# A nanobody interface on a type I restriction enzyme R protein domain

The surface covered here is a tryptophan-rich patch of helix, strand and loop on the Type I restriction enzyme R protein N-terminal domain-containing protein from a Bacteroidota bacterium. The binder is a 113-residue nanobody (VHH).

Target sequence: MKETLYDPVRRRVVVATPEEKVRQGFIHTLLKQGYPLSAIQVEYKVGRGRFDVAVLKQDGSLWLLAECKASSTAAAESQWLRTWAQLRRYAQALPPVHHWVVVWGSHVWCWKADTGQLLEALPPYPA

Starting binder: DVQLQASGGGSVQAGGSLRLSCVASQNISRFLFTGWYRQVPGSQRERVALIVADDTSYAGSVEGRFTISRDNAKNSIYLQMNNLKPEDSAVYYCRAFAGGDYWGQGTQVTVSS

Folding the sequences together gives this model.
């Protein structure tokens, strides 16, 4: 019997694959920090890209876009370099976004999209 | 900008040990990954050991002999190299990725038979 998780964004039970566990852990982190559930999207299509998690501001603009990776020590370097290259390639074709996020297991890295500045923590959700 | 300063290389007989150090100019808790690579003249630089978050990985040729570690308080990444072999001779480079791709200047390791 496969392990499952409840996904509050999609309002359904999903299979708890390693990547899904990472995505749900990140959603939980956002919710604990006060991000409204209604602002969170999963498997979000924008431009030519699809992102594991997106957060929208109330005006519909993109607050953050996130990629989630399950832990894999054997392929970790190449996974990160490919992910980062993909994000940079898509940045020219995407609507403006405030933050890029990469989630690795329980670890979160967040950058300001306009400057490339790595932040100390996830920013608060804007009012 | 991140500056990486590698040290600890030298000459040693086969079977010996060396410890490489890499000091970063910024808090290494911000790094997505850090690692050690090596290069023999005329060849491509190859990965030796990598830290991503709490996970480590090693090239098969060094697994069991080399240990990568990190000390966030000292902004340092280390490579403990035990049971060294002549084929381990190379210039060793530390690398960090933190929104940019940064490399140390390299430190020579020479293992004589």
């Amino acid at each position: 019997m496969k392990e499952t998780l409840y996904d509050p964004v999609r309002r359904r039970v999903v299979v708890a694959t390693p990547e899904e566990k990472v995505r749900q852990g990140f959603i939980h982190t956002l919710l604990k920090q006060g991000y409204p559930l209604s602002a969170i999207q999963v498997e979000y299509k924008v431009g030519r890209g699809r992102f594991d998690v997106a957060v929208l501001k109330q005006d519909g603009s993109l607050w953050l876009l996130a990629e989630c990776k399950a832990s894999s020590t054997a392929a970790a370097e190449s996974q990160w370099l490919r992910t980062w290259a993909q994000l940079r390639r898509y940045a020219q074709a995407l609507p403006p976004v405030h933050h890029w996020v990469v989630v690795w297991g329980s670890h979160v890295w967040c950058w300001k999209a306009d400057t490339g500045q790595l932040l100390e923590a996830l920013p608060p959700y804007p009012a | 900008d991140v500056q990486l300063q590698a040290s600890g290389g030298g000459s040693v007989q086969a079977g010996g040990s060396l410890r490489l150090s890499c000091v970063a100019s910024q808090n290494i808790s911000r790094f997505l990954f850090t690692g050690w690579y090596r290069q023999v003249p005329g060849s491509q630089r190859e990965r030796v050991a990598l830290i991503v978050a709490d996970d480590t990985s090693y090239a098969g040729s060094v697994e069991g002999r080399f240990t990568i570690s990190r000390d966030n308080a000292k902004n340092s990444i280390y490579l403990q190299m035990n049971n060294l072999k002549p084929e381990d001779s190379a210039v060793y480079y530390c690398r960090a990725f933190a929104g940019g791709d940064y490399w140390g200047q390299g430190t020579q390791v020479t293992v004589s038979s």

All structures and effects come from comparing computer-predicted complexes, and none is measured. Residues are numbered sequentially along each chain, without an antibody scheme. Each candidate makes one or two swaps in the binder and is compared with the baseline, the best design so far. The starting binder has no reliably modelled position on the target.

## The three CDR loops

The first candidate, D54G/T56S, trims two CDR2 residues that have no assignable contacts. Predicted binding is impaired. The candidate also lacks a settled position, so contacts cannot explain the loss.

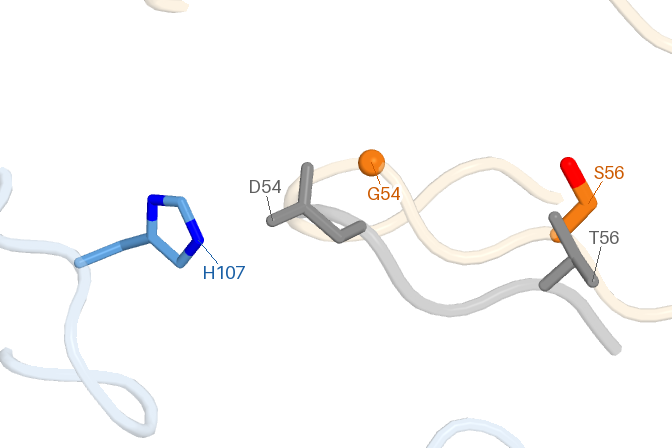
D54G/T56S near target H107, with old side chains in gray, new ones in orange and target residues in blue. In every panel, a dashed line is a polar contact in that particular model; the discussion ignores those that don't recur across predictions.

L32K puts a positive charge in CDR1, replacing a leucine with no established partner. Computed affinity declines from the baseline. No dependable complex emerges, though the result may reflect a preference for a nonpolar residue here.

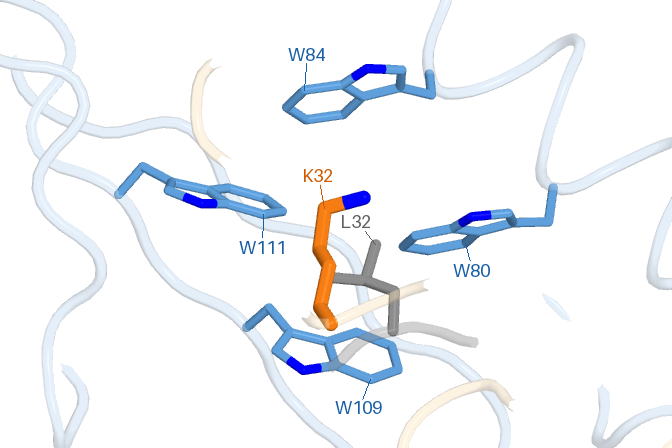
L32K with target W80, W84, W109 and W111.

F97P replaces a CDR3 phenylalanine whose contacts are likewise undefined. Predicted affinity moves downward. The binder remains unplaced, and the loss of the ring cannot be separated from proline's constraint on the backbone.

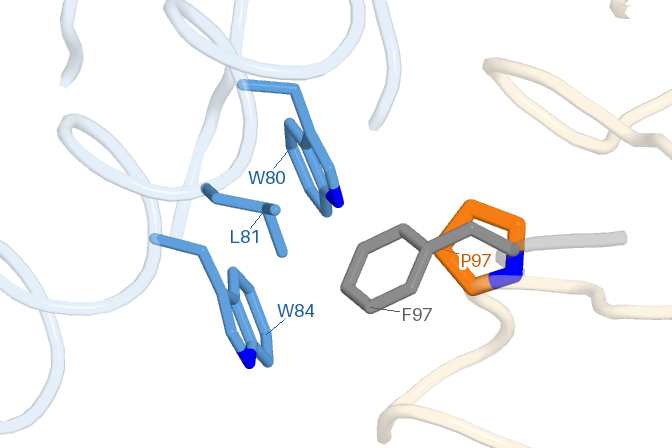
F97P with target W80, L81 and W84.

G99P introduces proline two positions further along CDR3, at a glycine with no known contacts. This yields a binder predicted to grip the target more firmly, and it becomes the baseline. The complex now has a defined arrangement, with P99 against target W84 and W111. Proline probably helps by stiffening the loop and offering a nonpolar ring to the tryptophans.

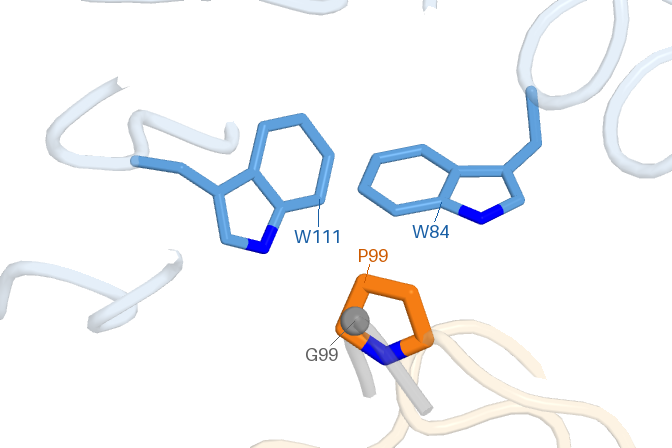
G99P with target W84 and W111.

## CDR2 and the edges of the patch

V52I/D55T alters two CDR2 residues: V52 rests on target A76 and W104, and D55 on target T73. The computed effect is unfavorable for binding. The complex loses its definition, and this pair alone cannot show which swap is responsible.

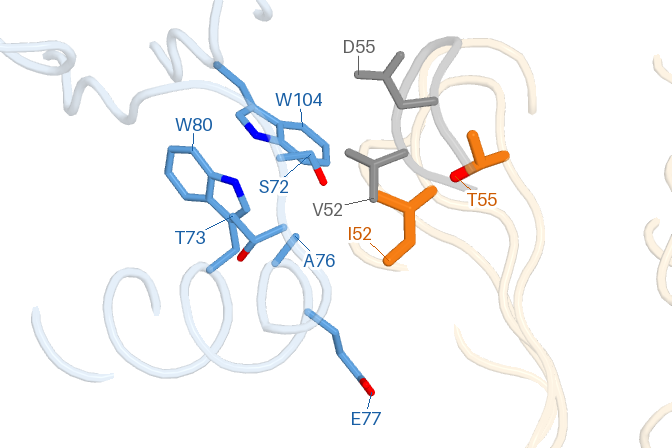
V52I/D55T with target T73, A76, W104 and neighboring residues.

R30F/D55T combines the same threonine with a CDR1 swap. Binder R30 lies against target L118 and forms a salt bridge with target E120. Against the baseline, this variant loses heavily on predicted affinity and has no trustworthy placement. Phenylalanine cannot keep the salt bridge, a plausible cost, but D55T may also contribute.

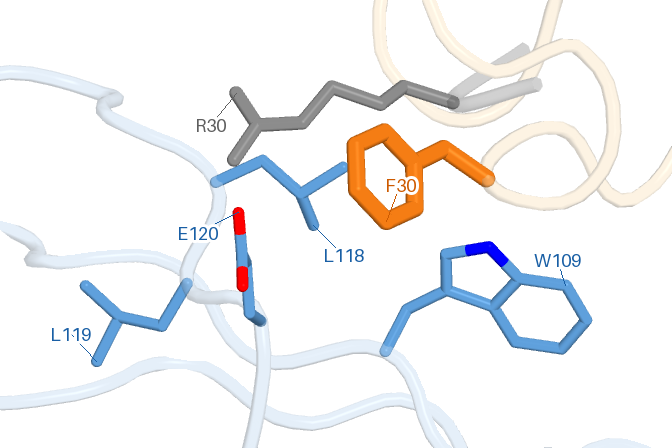
R30F with target W109, L118, L119 and E120.

S57K lengthens and charges a CDR2 serine that touches target T73. Modelled binding is impaired. The lysine's contacts cannot be read from the uncertain complex, but a long side chain may fit poorly in this arrangement.

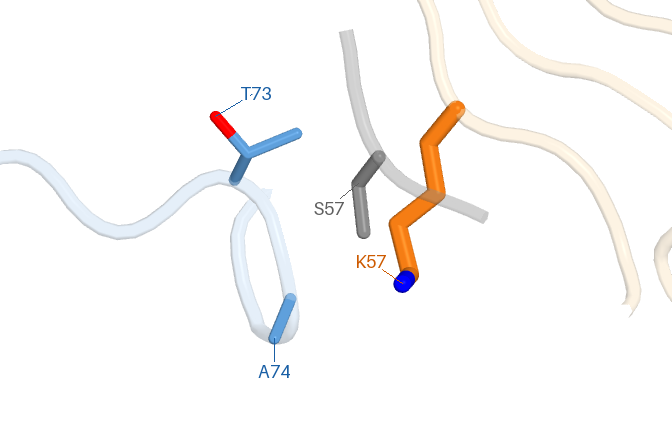
S57K with target T73 and A74.

A53G/S57I removes the methyl group that meets target H107 and places a branched side chain at the T73 contact. Predicted affinity falls below the baseline. With no firm placement, neither a looser CDR2 nor the added bulk can be singled out.

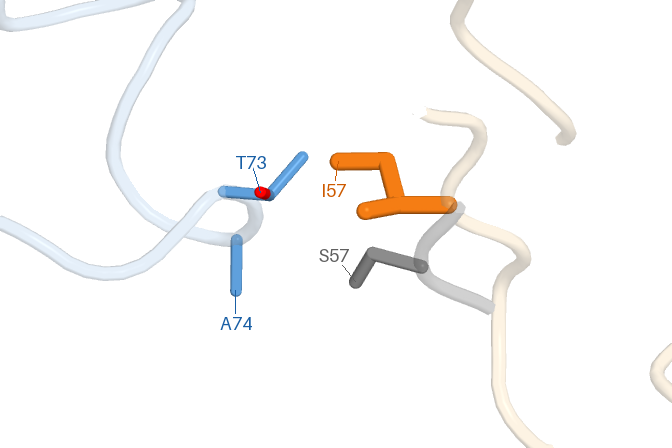
S57I with target T73 and A74.

S57G/D101E instead removes the serine side chain from target T73 and extends a CDR3 aspartate that grazes target L81. Computed affinity moves downward, and the binder's position is again unresolved. All three candidates that replace S57 on this baseline lose, although only S57K isolates the position.

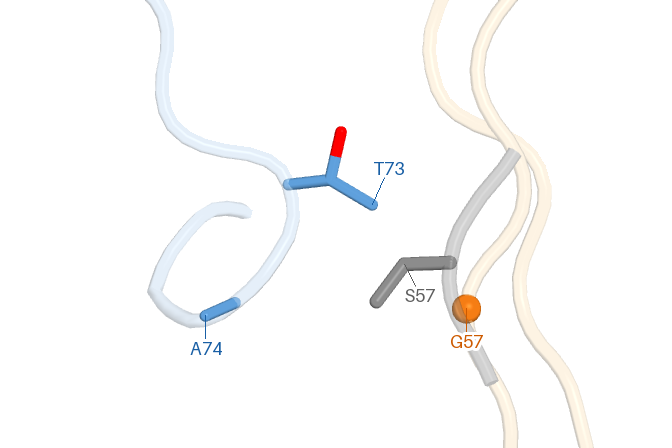
S57G with target T73 and A74.

## Nonpolar side chains around target W80

F33M exchanges a CDR1 ring, which sits on target E77 and W80, for a flexible chain. The resulting binder is predicted to hold the target less firmly. No clear complex remains, perhaps because the ring helps support this arrangement.

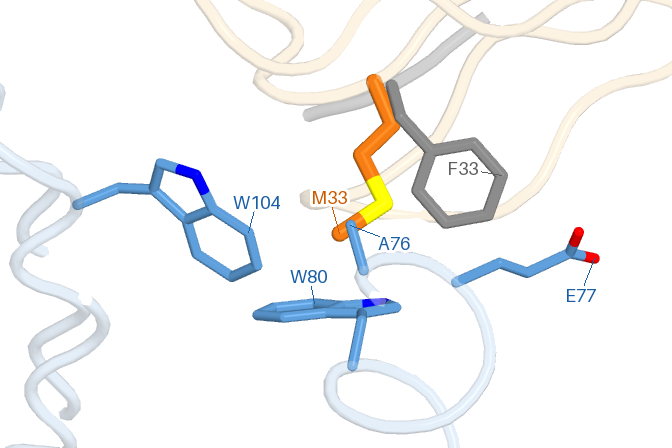
F33M with target A76, E77, W80 and W104.

F97L shrinks the CDR3 residue that spans target W80, L81 and W84. The modelled effect on binding is unfavorable. The leucine has no assignable contacts, and it may cover that helical surface less well while the rest of the binder is unchanged.

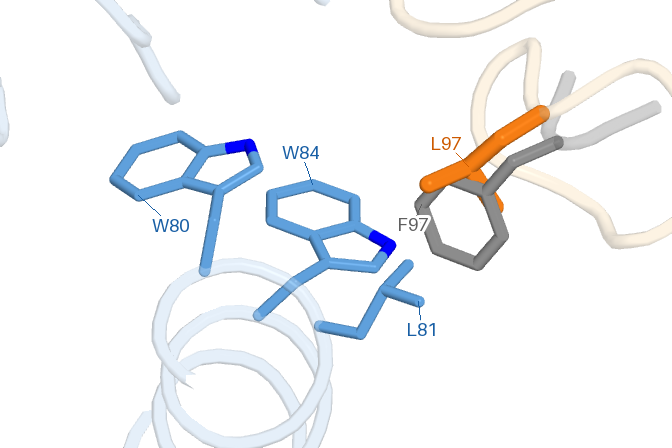
F97L with target W80, L81 and W84.

V52I, now on its own, adds one carbon to the CDR2 contact with target A76 and W104. It loses to the baseline on predicted affinity and leaves the docking uncertain. Space may be tight here, and the earlier V52I/D55T loss need not have come from the threonine.

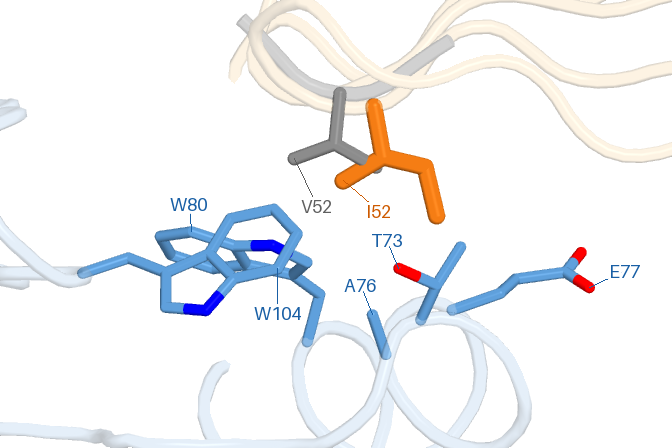
V52I with target T73, A76, E77, W80 and W104.

L32R/G100S changes a CDR1 leucine nestled against target W80, W109 and W111, and a CDR3 glycine that brushes target W84. Predicted binding is severely impaired, with no credible placement. Together with L32K, this suggests that a charge at position 32 suits the tryptophan cluster poorly, though G100S is never tested alone.

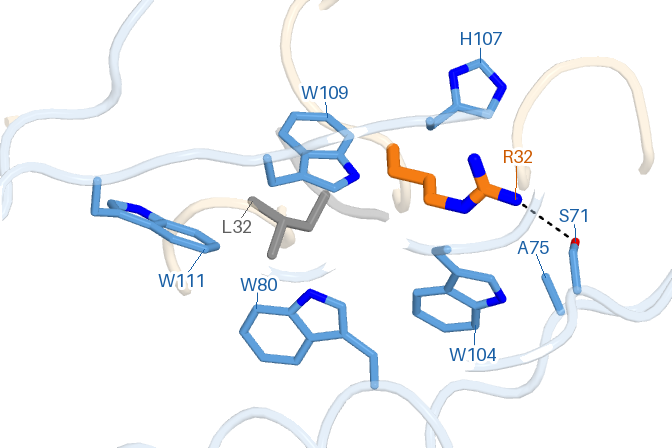
L32R with target W80, W104, H107, W109, W111 and nearby residues.

F33M/F97L replaces both phenylalanines that touch target W80, with F33 also reaching target E77, and F97 target L81 and W84. Computed affinity improves greatly, and the pair joins G99P in the baseline. The binder shifts on the target. M33 contacts A76, E77 and W80, while L97 keeps only W80. Binder L32 trades target W80 and W109 for W104, and binder V52 leaves A76. Binder L50 gains target E77, and binder R95 gains target L81.

Each swap loses alone on the same baseline, so the gain belongs to the combination. Removing both rings probably lets the binder settle around W80 in a way that removing one does not.

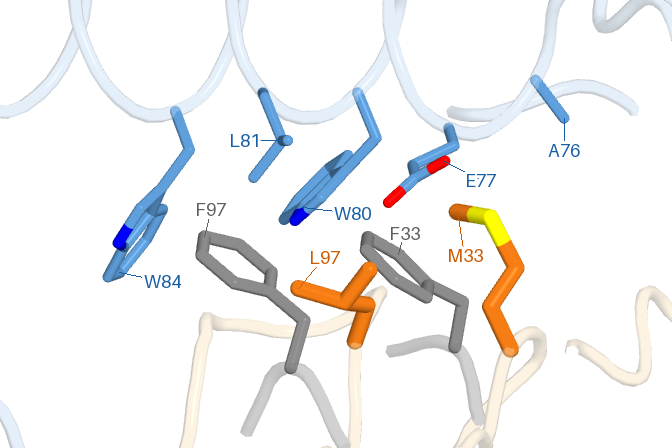
F33M/F97L with target A76, E77, W80, L81 and W84.

## Contacts at target L118, E77 and T73

R30M/P99E removes a positive charge from CDR1 and adds a negative one to CDR3. In the current baseline, R30 touches target L118, and P99 lies on target W109, W111 and L118. Predicted affinity moves sharply downward, and the complex becomes indeterminate. Glutamate would bring charge to a nonpolar surface and release the proline's constraint, a likely cost that cannot be separated from R30M.

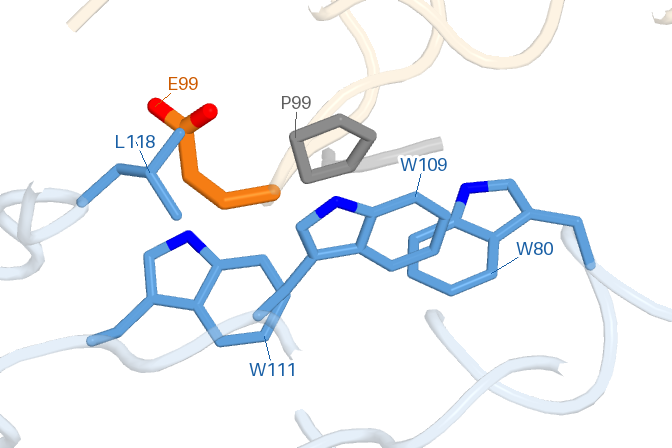
P99E, with the variant overlaid on the earlier design's pose, beside target W80, W109, W111 and L118.

L50R places a positive charge at the CDR2 leucine that rests against target E77. This binder is predicted to grip far less firmly than the baseline. R50 does form a salt bridge with E77, but the binder moves. Its R30 gains hydrogen bonds to target V108 and W109 and a contact with E120, while its M33 loses target A76 and W80 and its R95 loses target L81. The new polar interactions apparently fail to repay the lost packing on the helix.

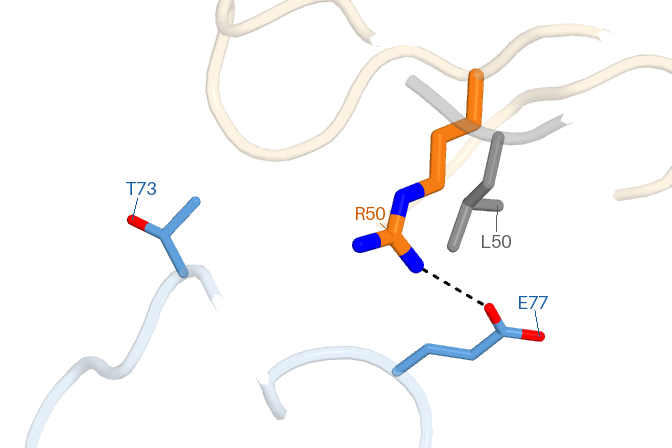
L50R with target T73 and E77.

S57K is tried on the current baseline, where the serine has no consistent contact with the target. The computed effect is favorable for binding, and the swap is kept. K57 only skims target T73 and A74, while binder L32 moves from target W104 to H107. Such light contacts do not fully explain the gain. The same swap loses before F33M/F97L, so the shifted arrangement may give lysine room that it previously lacked.

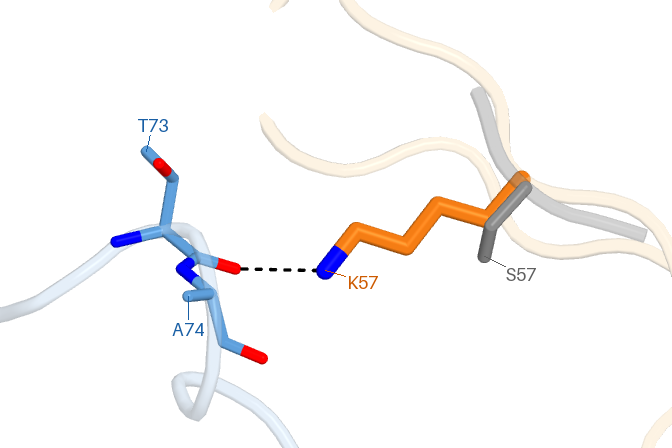
S57K with target T73 and A74.

## The complete interface

The best design carries F33M/S57K/F97L/G99P. It is predicted to bind far better than the start, and its modelled interface is moderately confident.

Final binder: DVQLQASGGGSVQAGGSLRLSCVASQNISRFLMTGWYRQVPGSQRERVALIVADDTKYAGSVEGRFTISRDNAKNSIYLQMNNLKPEDSAVYYCRALAPGDYWGQGTQVTVSS

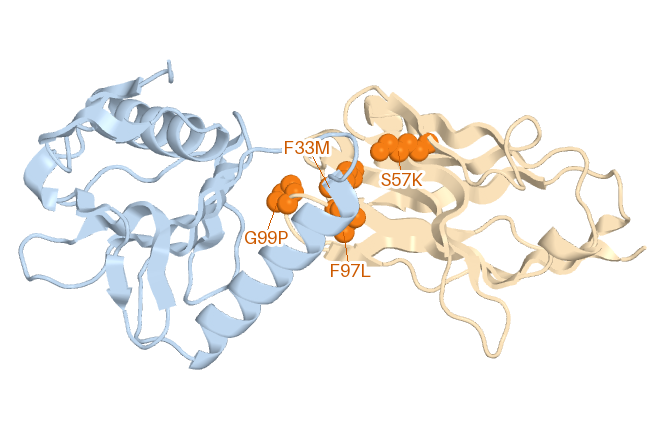
The final complex, with the target in pale blue, the binder in pale orange and side chains that differ from the start as orange spheres.

The predictions favor nonpolar packing centered on target W80, which meets binder M33, L97 and A98 and forms a hydrogen bond with the G100 backbone. Methionine at 33 and leucine at 97 are favored as a pair. The neighboring surface suits proline at 99, against target W109, W111 and L118, and leucine at 32, against target H107 and W109. Binder R30 also covers L118.

Target E77 is the polar anchor. It forms salt bridges with binder R47 in the framework and R95 in CDR3, and a hydrogen bond with framework Y37, although no swap tests these residues. With those partners present, the predictions favor leucine at 50 over another arginine. Lysine at 57 is favored at the edge, but only in the shifted arrangement.

The computed results argue against charge at binder position 32, against extra bulk at 52 in the earlier arrangement and, less directly, against replacing R30 or putting a charge at 99. Above all, they discourage adding a salt bridge at the expense of packing on target W80 and its helix.